The target is the 50S ribosomal protein L7ae from Bacillota.

Target sequence: MQNVESGQNKETAKQTADRSSENKIRAYLGFSLRNKTLTLGTDGIEALKKGVRLLIADETIGATAKKRLIACAAEMKCPLYLYRGNIGVFISRPAVKAAALKDKNLADALEKTVRANEQWKLYSGGEI

Starting minibinder sequence: SRARDRRLMRELRRQLRQVAEALSGAEAREQAEILAEVYFAQMSPEARAEFERRNRRLIRRLRQ

A model of the two together, with the target as the first chain:
């Protein structure tokens, strides 16, 4: 009797947290897109001279694009998080594999959210 | 600061209006709640109260 209820509660709590996390991620990215503080795609991100608060990308983004994003993160002194799925799904633009958040409040909220989510990883060069 | 609070209030109002224009029902309410949580946490209590007073109709519409 004891072990079944305990295991079920752990899985339910984790599943609930993941769903809540995904809803928040979709909202923050949607808000950033609508207020024009979300820059999409590696070419667009590289054209930014300042103001990048957080970089995100698909973990499976190509090696050349990833290298360019790592360089951008170092230049902007901001974190880069890699997502195990496709970030474009959150904004209904599945071709998008990388984005930069320029709004400090939304970027801070997104970072707090993704830090606690197992589908997201801070790029290991954390001193970026 | 009072200047920072005014900026936050202007941005939150703009964002909530965009939510109200783009979405409806439960989805609009959920996104409005998420957005408000982020911005209100960064405002002084006085600024939050002022925002709620000045935007009562918009907030009520998004809560329904």
């Amino acid at each position: 009797m004891q072990n079944v209820e305990s295991g079920q509660n752990k899985e339910t709590a984790k599943q609930t947290a993941d769903r809540s996390s995904e809803n928040k991620i979709r909202a923050y990215l949607g808000f950033s897109l609508r207020n024009k503080t979300l820059t999409l795609g590696t070419d667009g991100i590289e054209a930014l001279k300042k103001g990048v608060r957080l970089l995100i990308a698909d973990e499976t983004i190509g090696a050349t694009a990833k290298k360019r994003l790592i360089a951008c993160a170092a230049e902007m002194k901001c974190p880069l998080y890699l997502y195990r799925g496709n970030i474009g799904v959150f904004i209904s633009r599945p071709a998008v594999k990388a984005a930069a958040l320029k709004d400090k409040n939304l970027a801070d909220a997104l970072e707090k959210t993704v830090r606690a989510n197992e589908q997201w990883k801070l790029y290991s060069g954390g001193e970026i | 600061s009072r200047a920072r609070d005014r900026r936050l209030m202007r941005e939150l109002r703009r964002q909530l209006r965009q939510v109200a224009e783009a979405l409806s029902g439960a989805e609009a309410r959920e996104q409005a709640e998420i957005l408000a949580e982020v911005y209100f946490a960064q405002m002084s209590p006085e600024a939050r109260a002022e925002f709620e007073r000045r935007n009562r109709r918009l907030i009520r519409r998004l809560r329904q």

All structures and effects on binding described here are computed predictions, not measurements.

## Step 1: Position 39

Mutating the binder's tyrosine 39 to phenylalanine, in its second helix, ranks worse than the starting design. The mutation removes a hydroxyl and keeps the aromatic ring. Neither design is placed reliably on the target, so contacts cannot explain the difference. The starting design remains the running best.

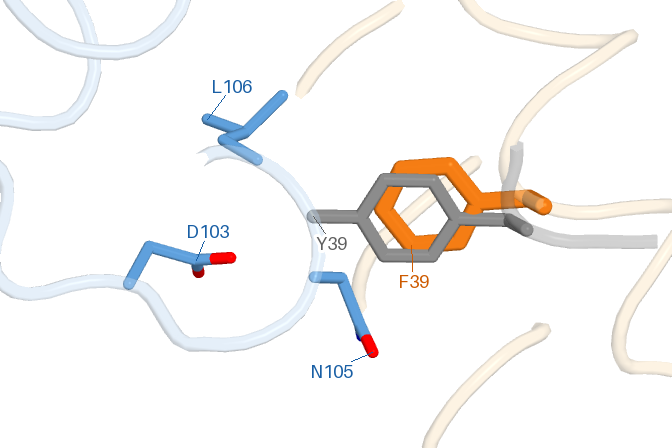
Tyrosine 39 to phenylalanine, with the old side chain in gray, the new one in orange, and target residues Asp103, Asn105 and Leu106 in blue. In every panel, a dashed line is a polar contact in that particular model; the discussion ignores those that don't recur across predictions.

## Step 2: Positions 30 and 31

Glutamate 30 to glycine and glutamine 31 to leucine together are predicted to impair binding. The binder still has no dependable placement. Glycine tends to loosen a helix, and leucine lacks glutamine's hydrogen-bonding amide, so either could contribute. Both are dropped.

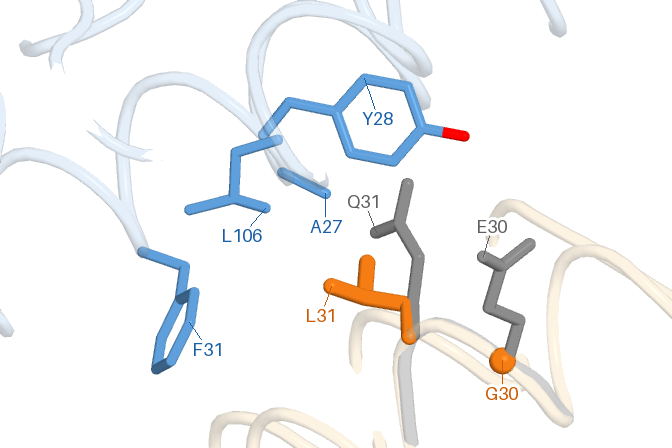
Glutamate 30 to glycine and glutamine 31 to leucine, with the old binder laid onto the new pose beside target Ala27, Tyr28, Phe31 and Leu106.

## Step 3: Positions 34 and 41

With isoleucine 34 to methionine and alanine 41 to proline, the design ranks better and becomes the running best. The binder now settles into a defined position, with its Met34 lying against the target's Lys24, Ala27 and Phe31. Methionine is longer and more flexible than isoleucine, which may help it fit along this target helix. The binder's Pro41 makes no lasting contact but could stiffen its loop. Since the mutations arrive together, neither can take the credit alone.

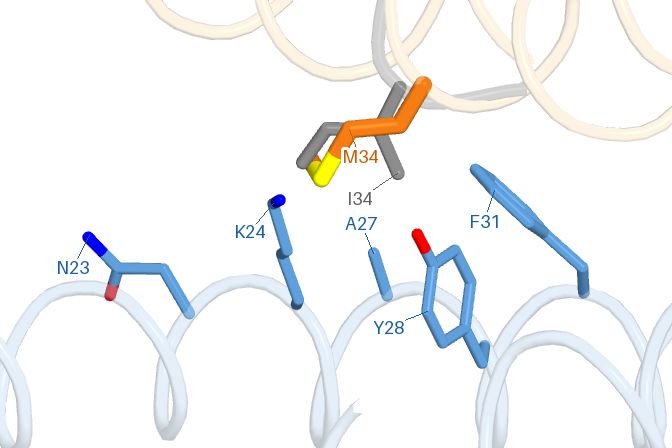
Isoleucine 34 to methionine, with target Asn23, Lys24, Ala27, Tyr28 and Phe31.

## Step 4: Position 18

Glutamine 18 to leucine, in the binder's first helix, is predicted to improve binding and is carried forward. The glutamine only grazes the target's Arg34, and the leucine has no consistent partner, so the contacts do not explain the gain. Elsewhere, the binder's Glu11 now sits near the target's Asp103, bringing negative charges together.

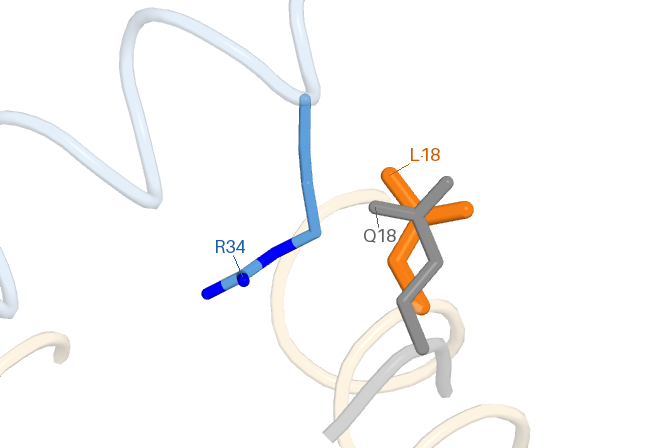
Glutamine 18 to leucine, with target Arg34.

## Step 5: Position 11

Changing glutamate 11 to leucine ranks better, giving a new running best. The glutamate hydrogen-bonds to the target's Asn35 but lies close to the like-charged Asp103. Leucine gives up that bond and only brushes the target's Asp103 and Asn105, which suggests that relief from repulsion matters more than the lost bond. The binder's Gln15 also comes to rest against the target's Phe31.

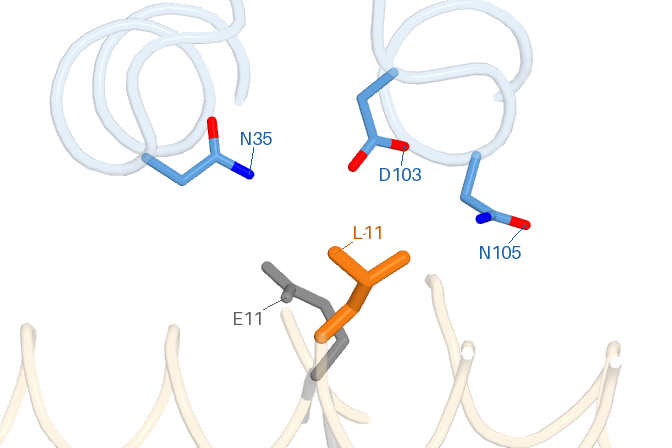
Glutamate 11 to leucine, with target Asn35, Asp103 and Asn105.

## Step 6: Positions 35 and 42

Leucine 35 to glutamine, paired with glutamine 42 to tyrosine, ranks far worse. In the running best, the binder's Leu35 presses against the target's Phe31, while its loop residue Gln42 just reaches the target's Asn105. The variant loses its reliable placement and is discarded. A polar amide is probably a poor substitute for leucine beside an aromatic ring, though the loop mutation may share the blame.

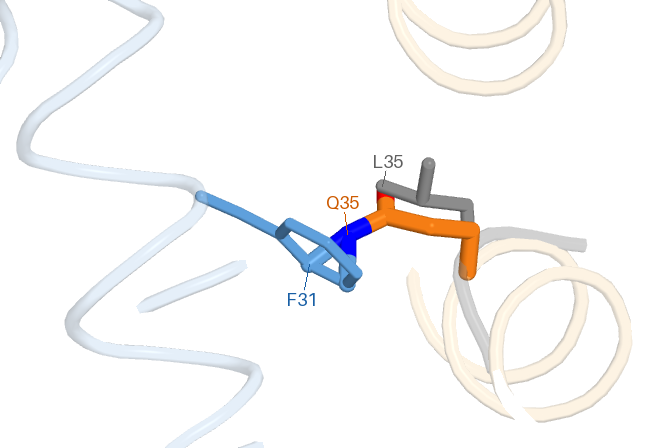
Leucine 35 to glutamine, with target Phe31.

## Step 7: Positions 14 and 35

Arginine 14 to lysine and leucine 35 to lysine are predicted to impair binding severely, and neither is kept. The variant cannot be placed with confidence. The binder's Arg14 has only a glancing contact with the target's Asn35, and lysine preserves its charge. The likelier culprit is the charge introduced at position 35, where leucine offers the target's Phe31 a nonpolar surface, but this step does not separate the two.

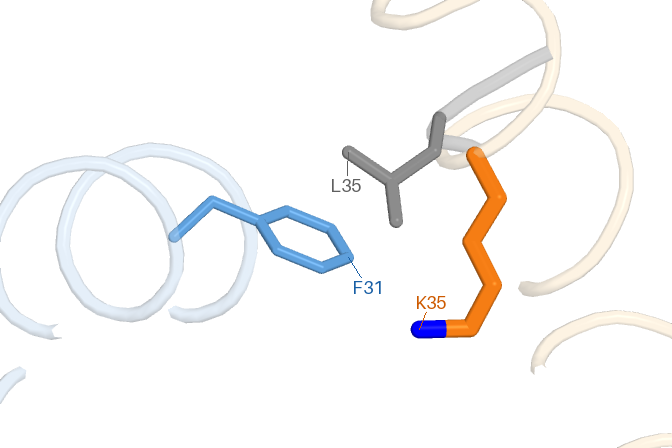
Leucine 35 to lysine, with target Phe31.

## Step 8: Position 39

Tyrosine 39 to phenylalanine, now made in the current running best, ranks far worse. Here the tyrosine hydrogen-bonds to the target's Asp103 and leans on Asn105. With phenylalanine, the binder's position becomes uncertain. Only the hydroxyl differs, so its bond to the aspartate appears to help anchor the binder. Tyrosine stays.

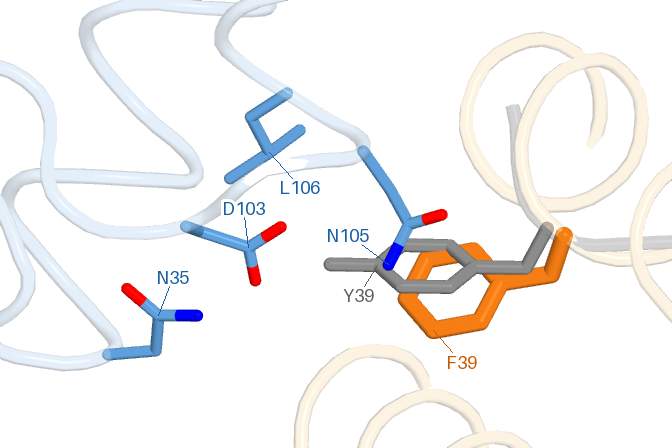
Tyrosine 39 to phenylalanine, with the variant laid onto the earlier design's pose beside target Asn35, Asp103, Asn105 and Leu106.

## Step 9: Position 38

The design ranks far worse when valine 38 is mutated to tyrosine. The valine, on the binder's second helix, nestles among the target's Tyr28, Asn105 and Ala109, whereas the variant finds no convincing fit. A space that suits a small branched side chain probably cannot hold a large ring without pushing the helices apart. The running best keeps valine.

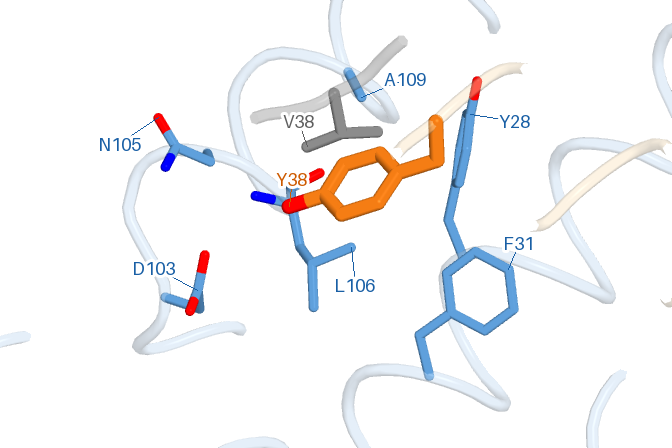
Valine 38 to tyrosine, with target Tyr28, Phe31, Asp103, Asn105, Leu106 and Ala109.

## Step 10: Positions 18 and 31

Together, leucine 18 to arginine and glutamine 31 to aspartate are predicted to impair binding greatly. In the running best, the binder's Leu18 now rests on the target's Arg34 and Asn35; arginine trades this for a hydrogen bond to the Arg34 backbone. The binder's Gln31 lies against the target's Phe31 and hydrogen-bonds to Arg34. Aspartate keeps the ring contact but loses the bond, perhaps because it is too short, even though its charge complements arginine. Either mutation could be responsible, and new packing between binder Val38 and target Leu106 does not compensate. Both are dropped.

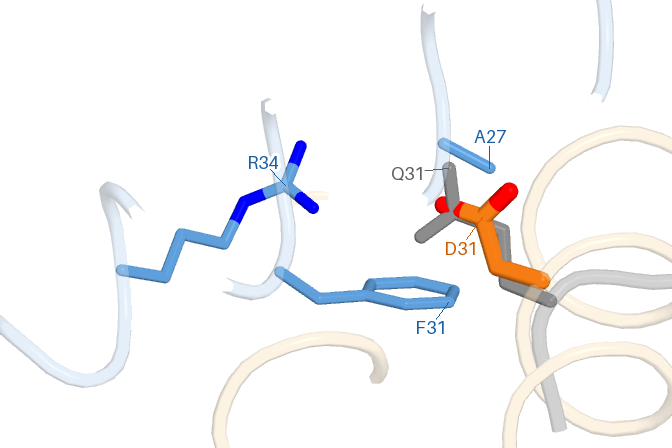
Glutamine 31 to aspartate, with target Ala27, Phe31 and Arg34.

## Step 11: Positions 15 and 35

Glutamine 15 to methionine with leucine 35 to proline ranks far worse, leaving the running best unchanged. The binder's Gln15 hydrogen-bonds to the backbone of the target's Phe31 and lies against both Phe31 and Asn35. Methionine cannot supply an equivalent bond. Proline removes the leucine that meets the same target ring, and is also likely to distort the binder's second helix. Either could explain why the variant has no trustworthy placement.

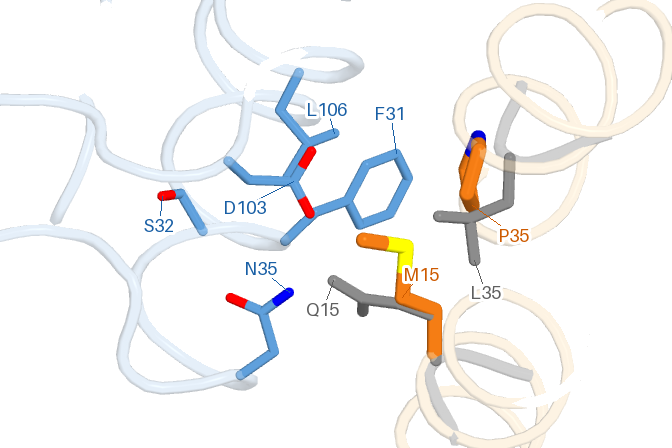
Glutamine 15 to methionine and leucine 35 to proline, laid onto the earlier design's pose beside target Phe31, Ser32, Asn35, Asp103 and Leu106.

## Step 12: Positions 11 and 42

Leucine 11 to isoleucine and glutamine 42 to proline are predicted to improve binding, and both join the running best. Their own contacts are faint: isoleucine skims the target's Asn35 and Asp103, where leucine skims Asp103 and Asn105, and proline keeps glutamine's light touch on Asn105. Elsewhere, the binder's Val38 gains packing against the target's Leu106, and binder Tyr39 against both Asp103 and Leu106. One or both mutations may therefore help indirectly, by seating the second helix more snugly.

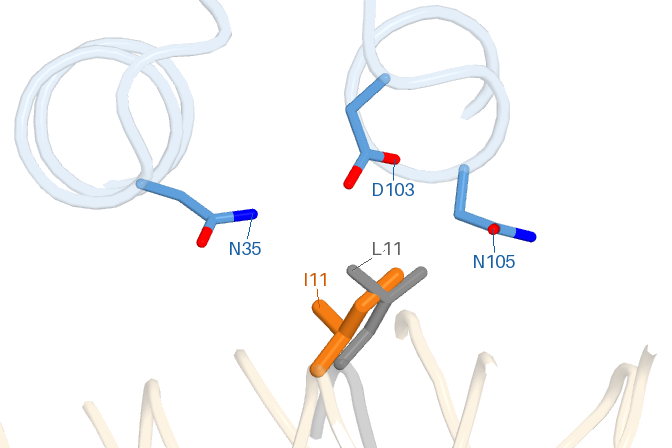
Leucine 11 to isoleucine, with target Asn35, Asp103 and Asn105.

## Step 13: Position 39

In this new background, tyrosine 39 to phenylalanine ranks worse and is not kept. The ring still meets the target's Asn105 and Leu106, but both the hydrogen bond and the packing with Asp103 disappear. The penalty is smaller than in step 8, possibly because the added packing around the second helix now holds the binder in place.

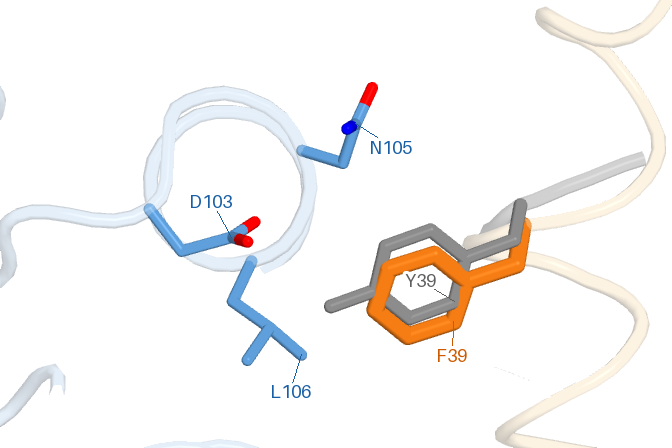
Tyrosine 39 to phenylalanine, with target Asp103, Asn105 and Leu106.

## Step 14: Position 15

Mutating glutamine 15 to asparagine is predicted to impair binding sharply. Asparagine carries the same amide on a chain one carbon shorter. It hydrogen-bonds to the target's Asn35, but loses glutamine's bond to the Phe31 backbone and its packing against Phe31 and Asn35. Reach seems to matter here as well as chemistry, and glutamine stays.

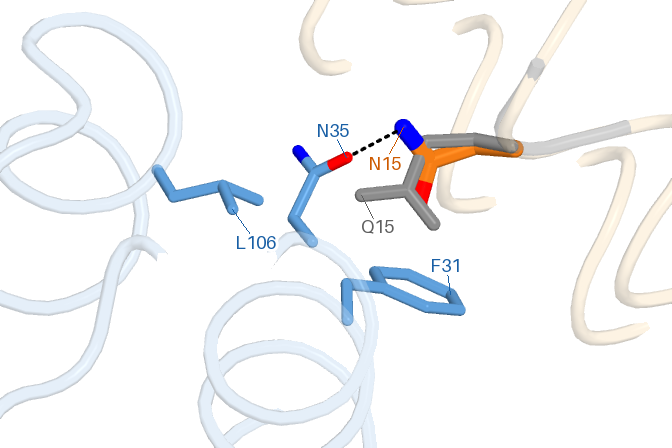
Glutamine 15 to asparagine, with target Phe31, Asn35 and Leu106.

## Step 15: Position 11

Isoleucine 11 to proline ranks far worse and is discarded. Isoleucine's light contacts with the target's Asn35 and Asp103 vanish, and the binder's Tyr39 loses its packing against Asp103. Proline lacks the backbone hydrogen needed for regular helical bonding, so a disturbed first helix may explain why so peripheral a position has so large an effect.

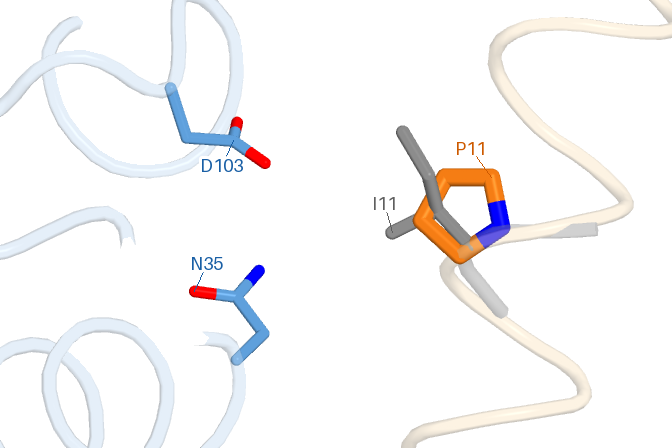
Isoleucine 11 to proline, with target Asn35 and Asp103.

## Step 16: Positions 15 and 39

Combining glutamine 15 to asparagine with tyrosine 39 to phenylalanine gives a design that ranks far worse. The losses seen separately recur: the binder's Asn15 bonds to the target's Asn35 instead of the Phe31 backbone, and binder Phe39 keeps the target's Asn105 and Leu106 but lets go of Asp103. Added contact between binder Val38 and target Ala109 does not rescue the pair, and the running best stands.

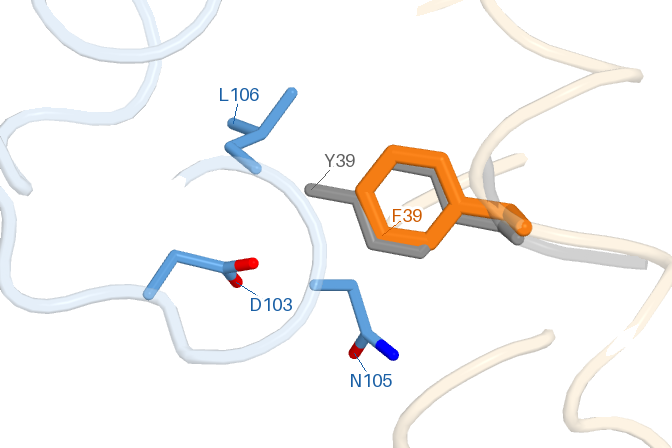
Tyrosine 39 to phenylalanine, with target Asp103, Asn105 and Leu106.

## Step 17: Positions 15 and 36

Glutamine 15 to asparagine, this time with alanine 36 to leucine, is predicted to impair binding, and neither is kept. The binder's Asn15 loses the backbone bond and merely grazes the target's Phe31 and Asn35, while binder Met34 slips off Phe31. The setback is milder than with asparagine alone, but the contacts do not show why, since neither alanine nor leucine at position 36 steadily meets the target.

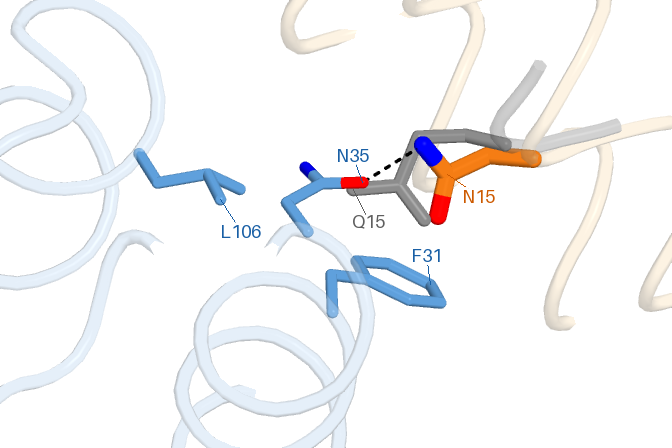
Glutamine 15 to asparagine, with target Phe31, Asn35 and Leu106.

## The final design and what the target wants

The best design overall comes from step 12 and ranks far better than the start, with a confidently predicted interface. It carries glutamate 11 to isoleucine, glutamine 18 to leucine, isoleucine 34 to methionine, alanine 41 to proline and glutamine 42 to proline.

Final sequence: SRARDRRLMRILRRQLRLVAEALSGAEAREQAEMLAEVYFPPMSPEARAEFERRNRRLIRRLRQ

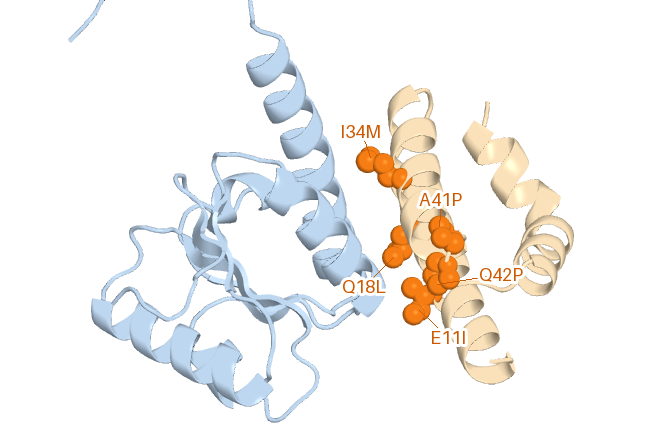
The final complex, with the target in pale blue, the binder in pale orange, and side chains that differ from the start as orange spheres.

The predictions favor a binder that surrounds the target's Phe31. Nonpolar side chains at binder positions 34 and 35, here methionine and leucine, cover that residue. Glutamines at 15 and 31 also lie against it and are long enough to hydrogen-bond to the target's Phe31 backbone and Arg34, respectively. Further along, the favored residues are a compact valine at 38, fitting among the target's Tyr28, Asn105 and Leu106, and a tyrosine at 39, whose hydroxyl reaches the target's Asp103. Near that aspartate, leucine or isoleucine at binder position 11 is preferred to a negative charge.

Single mutations argue against shortening the binder's Gln15, putting a bulky ring at 38, removing the hydroxyl at 39 or placing proline at 11. Polar, charged or proline residues at 35 and aspartate at 31 also look unfavorable, although that evidence comes only from paired mutations. The predictions accept proline in the loop at 41 and 42, but favor keeping it out of the helices that carry the interface.